How does a binder grip a surface made largely of loops, where exposed backbone groups need hydrogen-bond partners while neighboring prolines offer nonpolar rings? That is the problem posed by this site on the Single domain-containing protein from Sophophora.

Target sequence: MHFAGILLVLSALFLAGTEADSMQAVFSDPEHPGKCVIDGLILSDGQWIRHPKMCALLWCGRNSIGGIHICGKVSPPPGSRFGEYTDPKADYPACCRREIIE

Starting design, a 77-residue minibinder: SNVMETISQVDQYFHLFKKTKSKSWREFYVRGIAEVLKKMLADPESRKIAEKMIRFLIKNAFSKDESELFLKVLASQ

All structures and changes in binding described here are computed, and none has been checked by experiment. Each variant is built on and compared with the baseline, the best design so far. Substitutions are always in the binder, and target residues are marked as such.

## Variant 1: Y13F

Y13, in the first helix, rests on target V74 and hydrogen-bonds to the backbone of target S75. What happens when Y13F removes its hydroxyl?

Result: Predicted binding is much weaker, and no reliable bound arrangement emerges. Since the ring remains, the lost hydrogen bond is the likely cause.

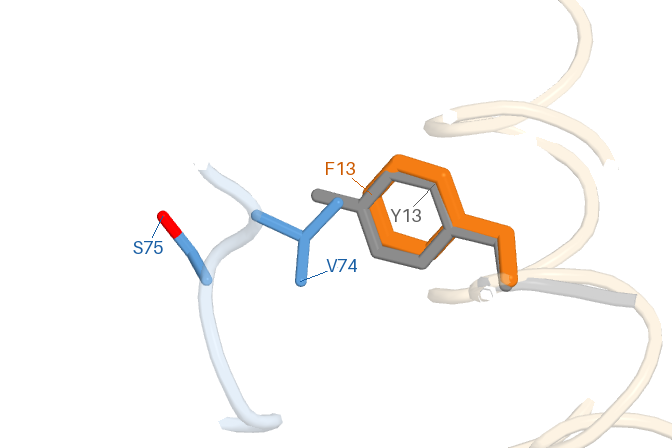
Y13F overlaid on the baseline pose, with the old side chain gray, the new one orange, and target V74 and S75 blue. Dashes in these pictures mark polar contacts in a single prediction; a bond that most other predictions lack is treated as absent in the text.

## Variant 2: D11L+F28I+S46L

D11 touches target P93 and forms a salt bridge with target R97. F28, in the second helix, covers target S75 through P78, while third-helix S46 has no lasting contact. How does D11L+F28I+S46L fare?

Result: It ranks far lower and cannot be placed with confidence. Losing either the charge pair or the ring against the prolines could explain this.

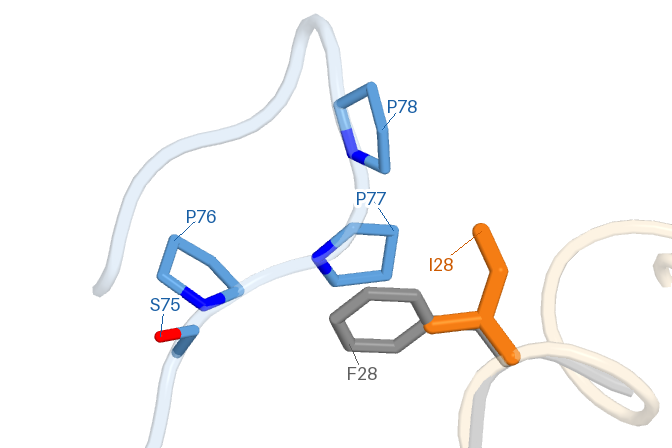
F28I overlaid on the baseline pose, beside target S75 through P78.

## Variant 3: Y13L

Can a branched nonpolar side chain, in Y13L, stand in for tyrosine against target V74 and S75?

Result: The substitution is predicted to be severely damaging, leaving the placement uncertain. Leucine, like phenylalanine, lacks the hydroxyl that probably secures this position.

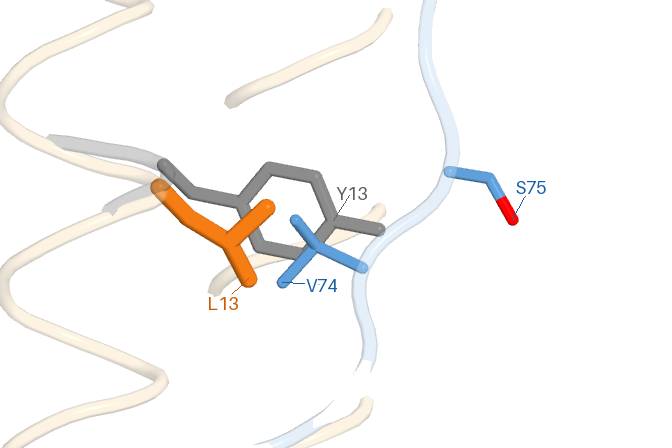
Y13L overlaid on the baseline pose, near target V74 and S75.

## Variant 4: Y13L+I49L

Y13L+I49L pairs that same change at target V74 and S75 with one at I49, a third-helix residue without a steady target partner. Does the pairing matter?

Result: This variant also ranks far below the baseline, with no dependable complex. I49L apparently cannot compensate for the missing tyrosine.

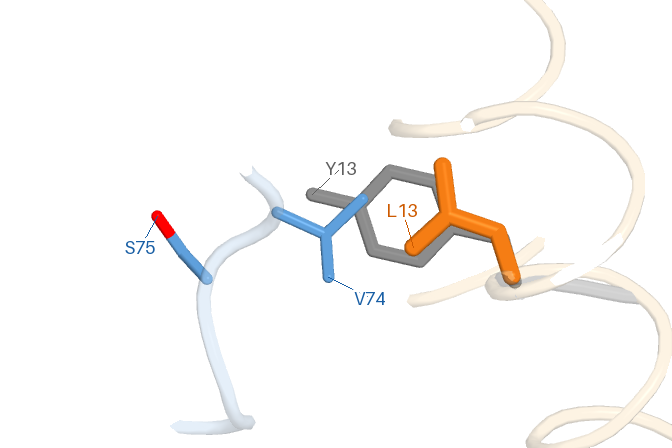
Y13L from the double variant, overlaid on the baseline pose at target V74 and S75.

## Variant 5: Q9N+W25Y+Y29L

Q9 touches target G72 and V74 and bonds to the target K73 backbone. W25 lies against target P77, S80, I100 and E102, and Y29 shares that proline. What comes of shrinking all three with Q9N+W25Y+Y29L?

Result: The combination is computed to be highly unfavorable, and its contacts are uncertain. Smaller side chains may fall short of their partners, though no single substitution can be blamed.

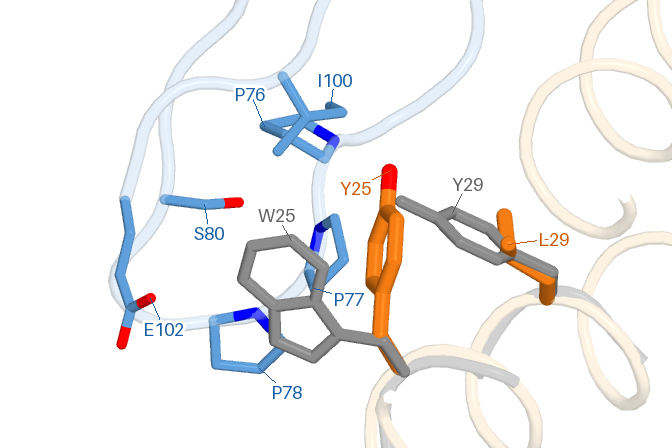
W25Y and Y29L overlaid on the baseline pose, around target P77, S80, I100 and E102.

## Variant 6: S8M

S8 hydrogen-bonds to the backbone of target G72. What does the longer, nonpolar side chain of S8M do here?

Result: Predicted binding is far weaker, with no trustworthy pose. Methionine gives up the hydroxyl and may be too bulky so close to the target backbone.

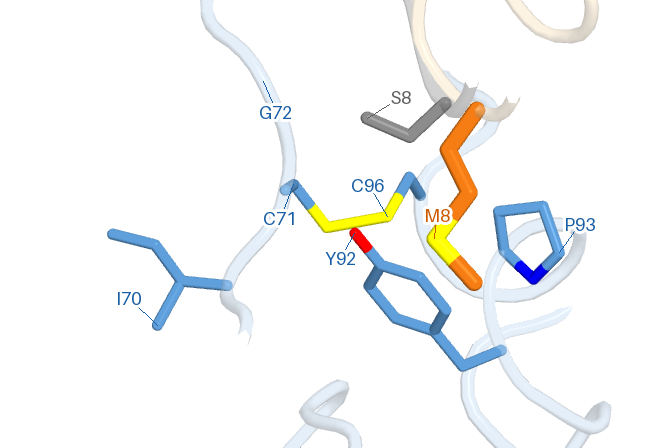
S8M overlaid on the baseline pose, among target G72, Y92, P93 and C96.

## Variant 7: I7T+L16I+F28L

I7 has no regular target contact, L16 leans on target I100, and F28 covers target S75 through P78. Where does I7T+L16I+F28L rank?

Result: Far lower, without a convincing bound structure. Leucine may match the prolines less well than a flat ring does, and two beta-branched substitutions could also disturb the first helix or its packing.

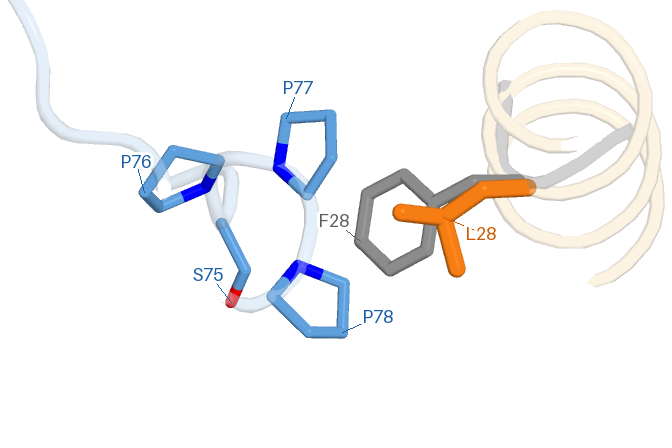
F28L overlaid on the baseline pose, along target S75 through P78.

## Variant 8: E5L+F28Y

E5 touches target H69 and I70, bonding to the latter's backbone, while F28 faces target S75 through P78. What follows from E5L+F28Y, which removes a charge and adds a hydroxyl?

Result: Predicted binding is stronger, and this becomes the baseline. L5 meets target D21 and G72. Y28 keeps the ring contacts and adds hydrogen bonds to the backbone of target S75 and P76. Either substitution could supply the gain.

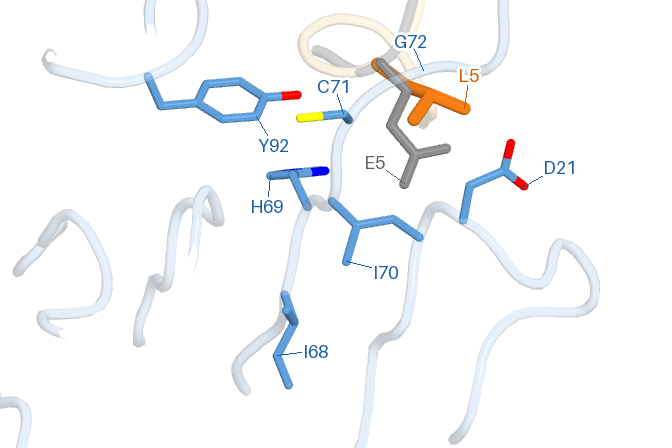
E5L with target D21, H69, I70 and G72.

## Variant 9: D11Y+Y28I

D11 engages target P93 and R97, and Y28 now both covers and bonds to the target's proline loop. How does D11Y+Y28I compare?

Result: It is predicted to be very damaging, and no clear pose forms. As in variant 2, a salt bridge and an aromatic ring disappear together, so either loss may be responsible.

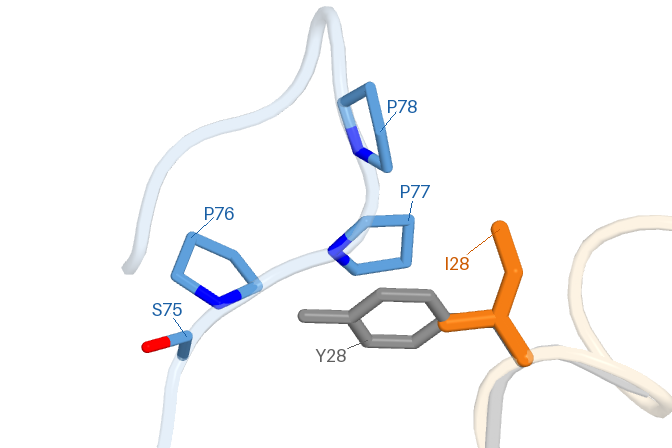
Y28I overlaid on the baseline pose, facing target S75 through P78.

## Variant 10: H15K+W25M

H15 lies against target R97, and W25 against target P77, S80 and I100. What if H15K+W25M turns both rings into flexible chains?

Result: The variant ranks much lower, with its position on the target unresolved. Lysine may repel the arginine, and methionine may cover too little of tryptophan's footprint.

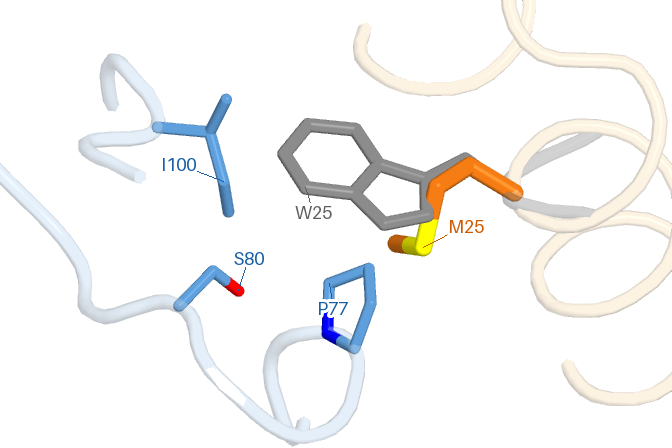
W25M overlaid on the baseline pose, by target P77, S80 and I100.

## Variant 11: Q9W

Q9 contacts target G72 and V74 while bonding to the target K73 backbone. Does the broad ring of Q9W suit this spot?

Result: Computed binding is much weaker, and the complex is poorly defined. Tryptophan probably crowds the loop and cannot reproduce the amide's hydrogen bond.

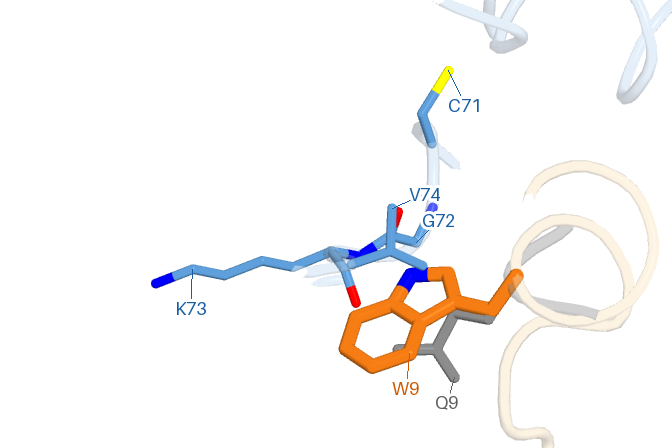
Q9W overlaid on the baseline pose, next to target C71 through V74.

## Variant 12: L5H

L5 sits against target D21 and G72. What difference does the polar ring of L5H make?

Result: The substitution is predicted to be tolerated, ranking about level, so the baseline keeps leucine. H5 still touches target D21, suggesting that this contact need not be purely nonpolar.

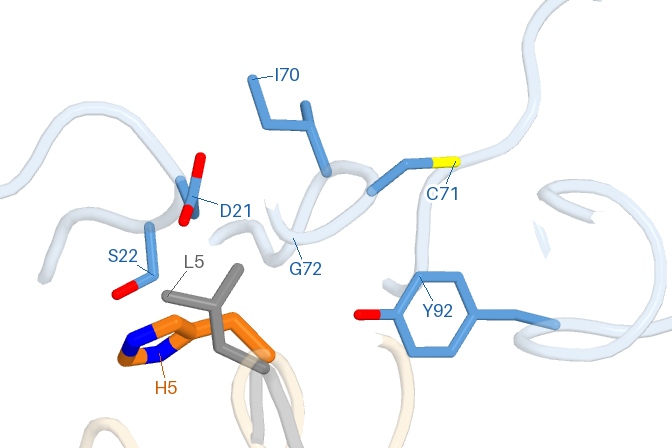
L5H near target D21, S22 and G72.

## Variant 13: S1Q+M4Q+Y28R

S1, at the chain's tip, has no stable partner. M4 nestles against target L57, H69 and Y92, with a backbone hydrogen bond to the last, and Y28 holds target S75 through P78. What is the effect of S1Q+M4Q+Y28R?

Result: It is computed to be strongly unfavorable, with no credible placement. Polar replacements at positions 4 and 28 may fit those largely nonpolar surfaces poorly.

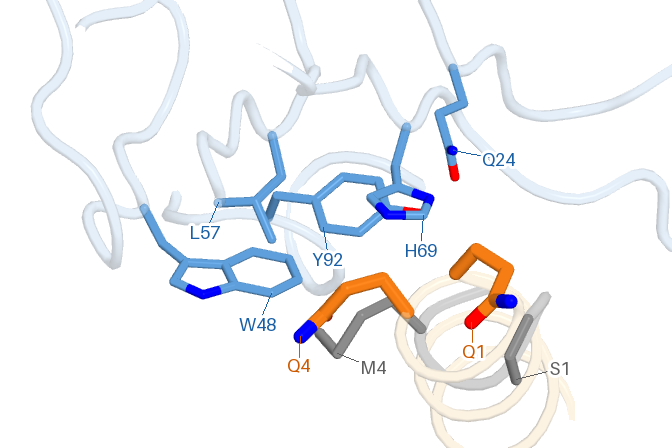
M4Q and S1Q with target W48, L57, H69 and Y92.

## Variant 14: S1A+L5F

With S1 unengaged and L5 touching target D21 and G72, does S1A+L5F move the ranking?

Result: Predicted binding is essentially unchanged, and the baseline stays. A1 makes a backbone hydrogen bond to target H69, and F5 touches target D21. The added bond brings no evident benefit, which the contacts do not explain.

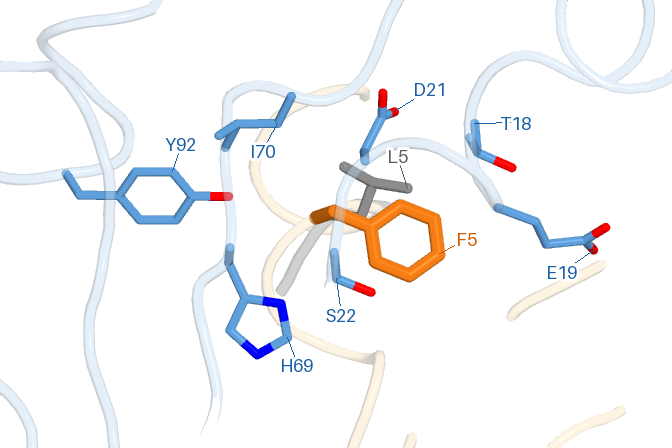
L5F beside target D21, S22 and H69.

## Variant 15: S22K

The binder's S22, in the loop between its first two helices, makes no sustained target contact. What does the long, positive side chain of S22K bring?

Result: It is predicted to be advantageous and joins the baseline. K22 forms a salt bridge with target E102, which probably outweighs a contact lost between binder S8 and target Y92.

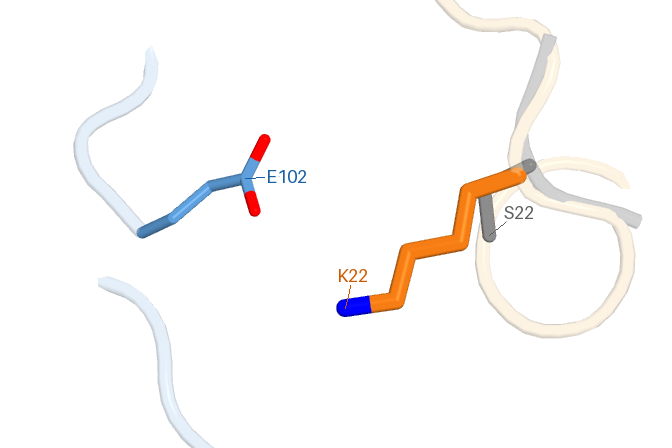
S22K with target E102.

## Variant 16: N2I+Q9M

N2 hydrogen-bonds to target S22 and H69, and Q9 to the target K73 backbone. What happens when N2I+Q9M makes both nonpolar?

Result: The variant ranks lower. I2 finds no steady partner, M9 retains contact with target G72 and V74 without the hydrogen bond, and binder L5 loses touch with target S22. The missing polar bonds are a plausible cause.

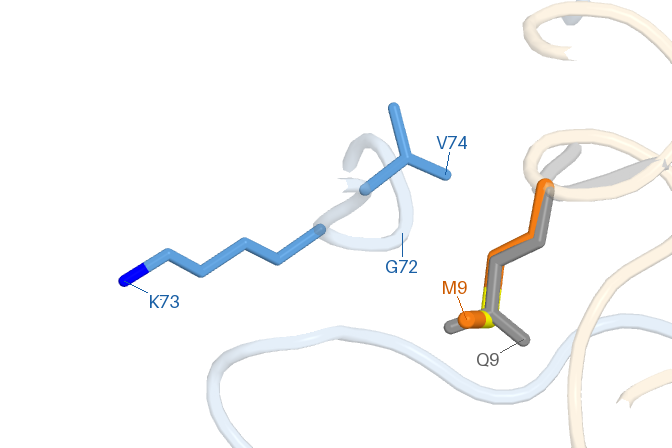
Q9M at target G72, K73 and V74, with the baseline overlaid on the variant's pose.

## Variant 17: M4V+Q12H+W25Y

M4 touches target W48, L57, H69 and Y92. Q12 bonds to the target G72 backbone and meets target V74 and C96, while W25 spans target P77, S80, I100 and E102. How does M4V+Q12H+W25Y fare?

Result: Predicted binding is much weaker, and no pose can be trusted. Valine and tyrosine offer less surface, and histidine may miss glutamine's bond, but their effects cannot be separated.

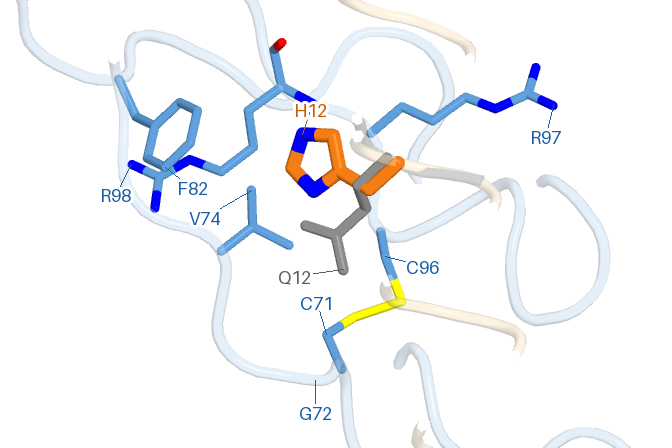
Q12H among target G72, V74, F82 and C96.

## Variant 18: L5E+Y28F+Y29F

L5 now touches target D21 and S22, Y28 bonds to the backbone of target S75 and P76, and Y29 rests on target P77. Where does L5E+Y28F+Y29F land, restoring two starting residues and trimming the Y29 hydroxyl?

Result: It ranks higher and becomes the baseline. E5 keeps leucine's partners and adds a hydrogen bond to target H69, while both phenylalanines retain their proline contacts. The Y28 hydrogen bonds therefore seem dispensable here, although no one substitution can take the credit.

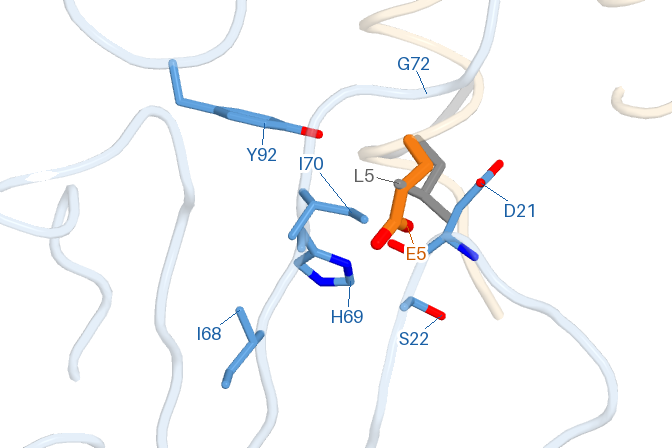
L5E with target D21, S22 and H69.

## Variant 19: S1N+E5Q+D11Q

S1 grazes target H69, E5 contacts target D21, S22 and H69, and D11 touches target P93 and pairs with target R97. What if S1N+E5Q+D11Q puts neutral amides at all three?

Result: The variant ranks far lower, and the binder shifts. N1 brushes target E19, Q5 bonds to the target I70 backbone, and Q11 meets target L10, F14 and P93. Binder M4 leaves target L57, and the salt bridges from binder positions 11 and 19 to target R97 and E99 vanish. The acids may help hold the helix in register.

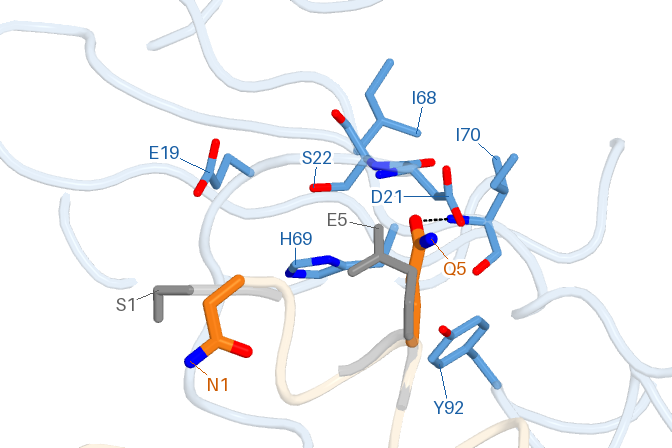
E5Q and S1N near target E19, H69 and I70, with the baseline overlaid on the variant's pose.

## The resulting design

Variant 18 is the best overall, ranking far above the start with a confidently predicted interface. Because positions 5 and 28 revert, its net change is just S22K+Y29F.

Final sequence: SNVMETISQVDQYFHLFKKTKKKSWREFFVRGIAEVLKKMLADPESRKIAEKMIRFLIKNAFSKDESELFLKVLASQ

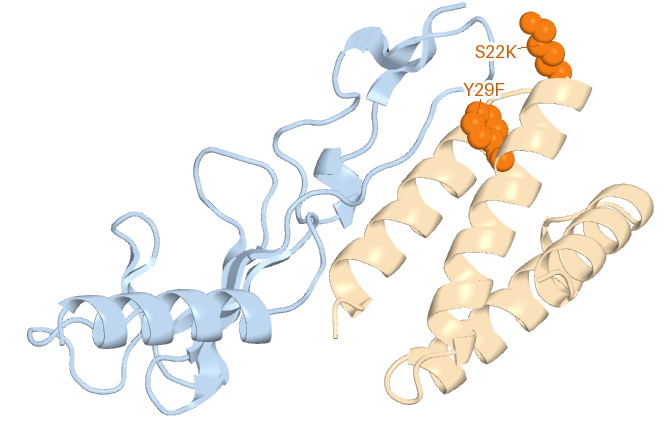
The final complex, with the target pale blue, the binder pale orange, and side chains that differ from the start as orange spheres.

## What does this target want?

The predictions favor a helix that offers polar side chains to the exposed backbone of target G72 through S75: binder S8, Q9, Q12 and Y13. Single substitutions make the clearest case for the Y13 hydroxyl and argue against bulky nonpolar residues at positions 8 and 9.

Around that center, they favor aromatic rings at binder positions 25, 28 and 29 over the target's prolines, with M4 against target L57 and Y92, and L16 against target I100. Smaller or more polar replacements generally rank lower, though these appear only in combinations. Position 28 accepts phenylalanine or tyrosine, and position 5 accepts varied chemistry.

Complementary charges complete the modelled interface: binder D11 with target R97, K19 with target E99, and K22 with target E102, the last being the only gain traced to a single substitution. The predictions favor keeping these pairs, and they discourage trading the central backbone hydrogen bonds for nonpolar bulk.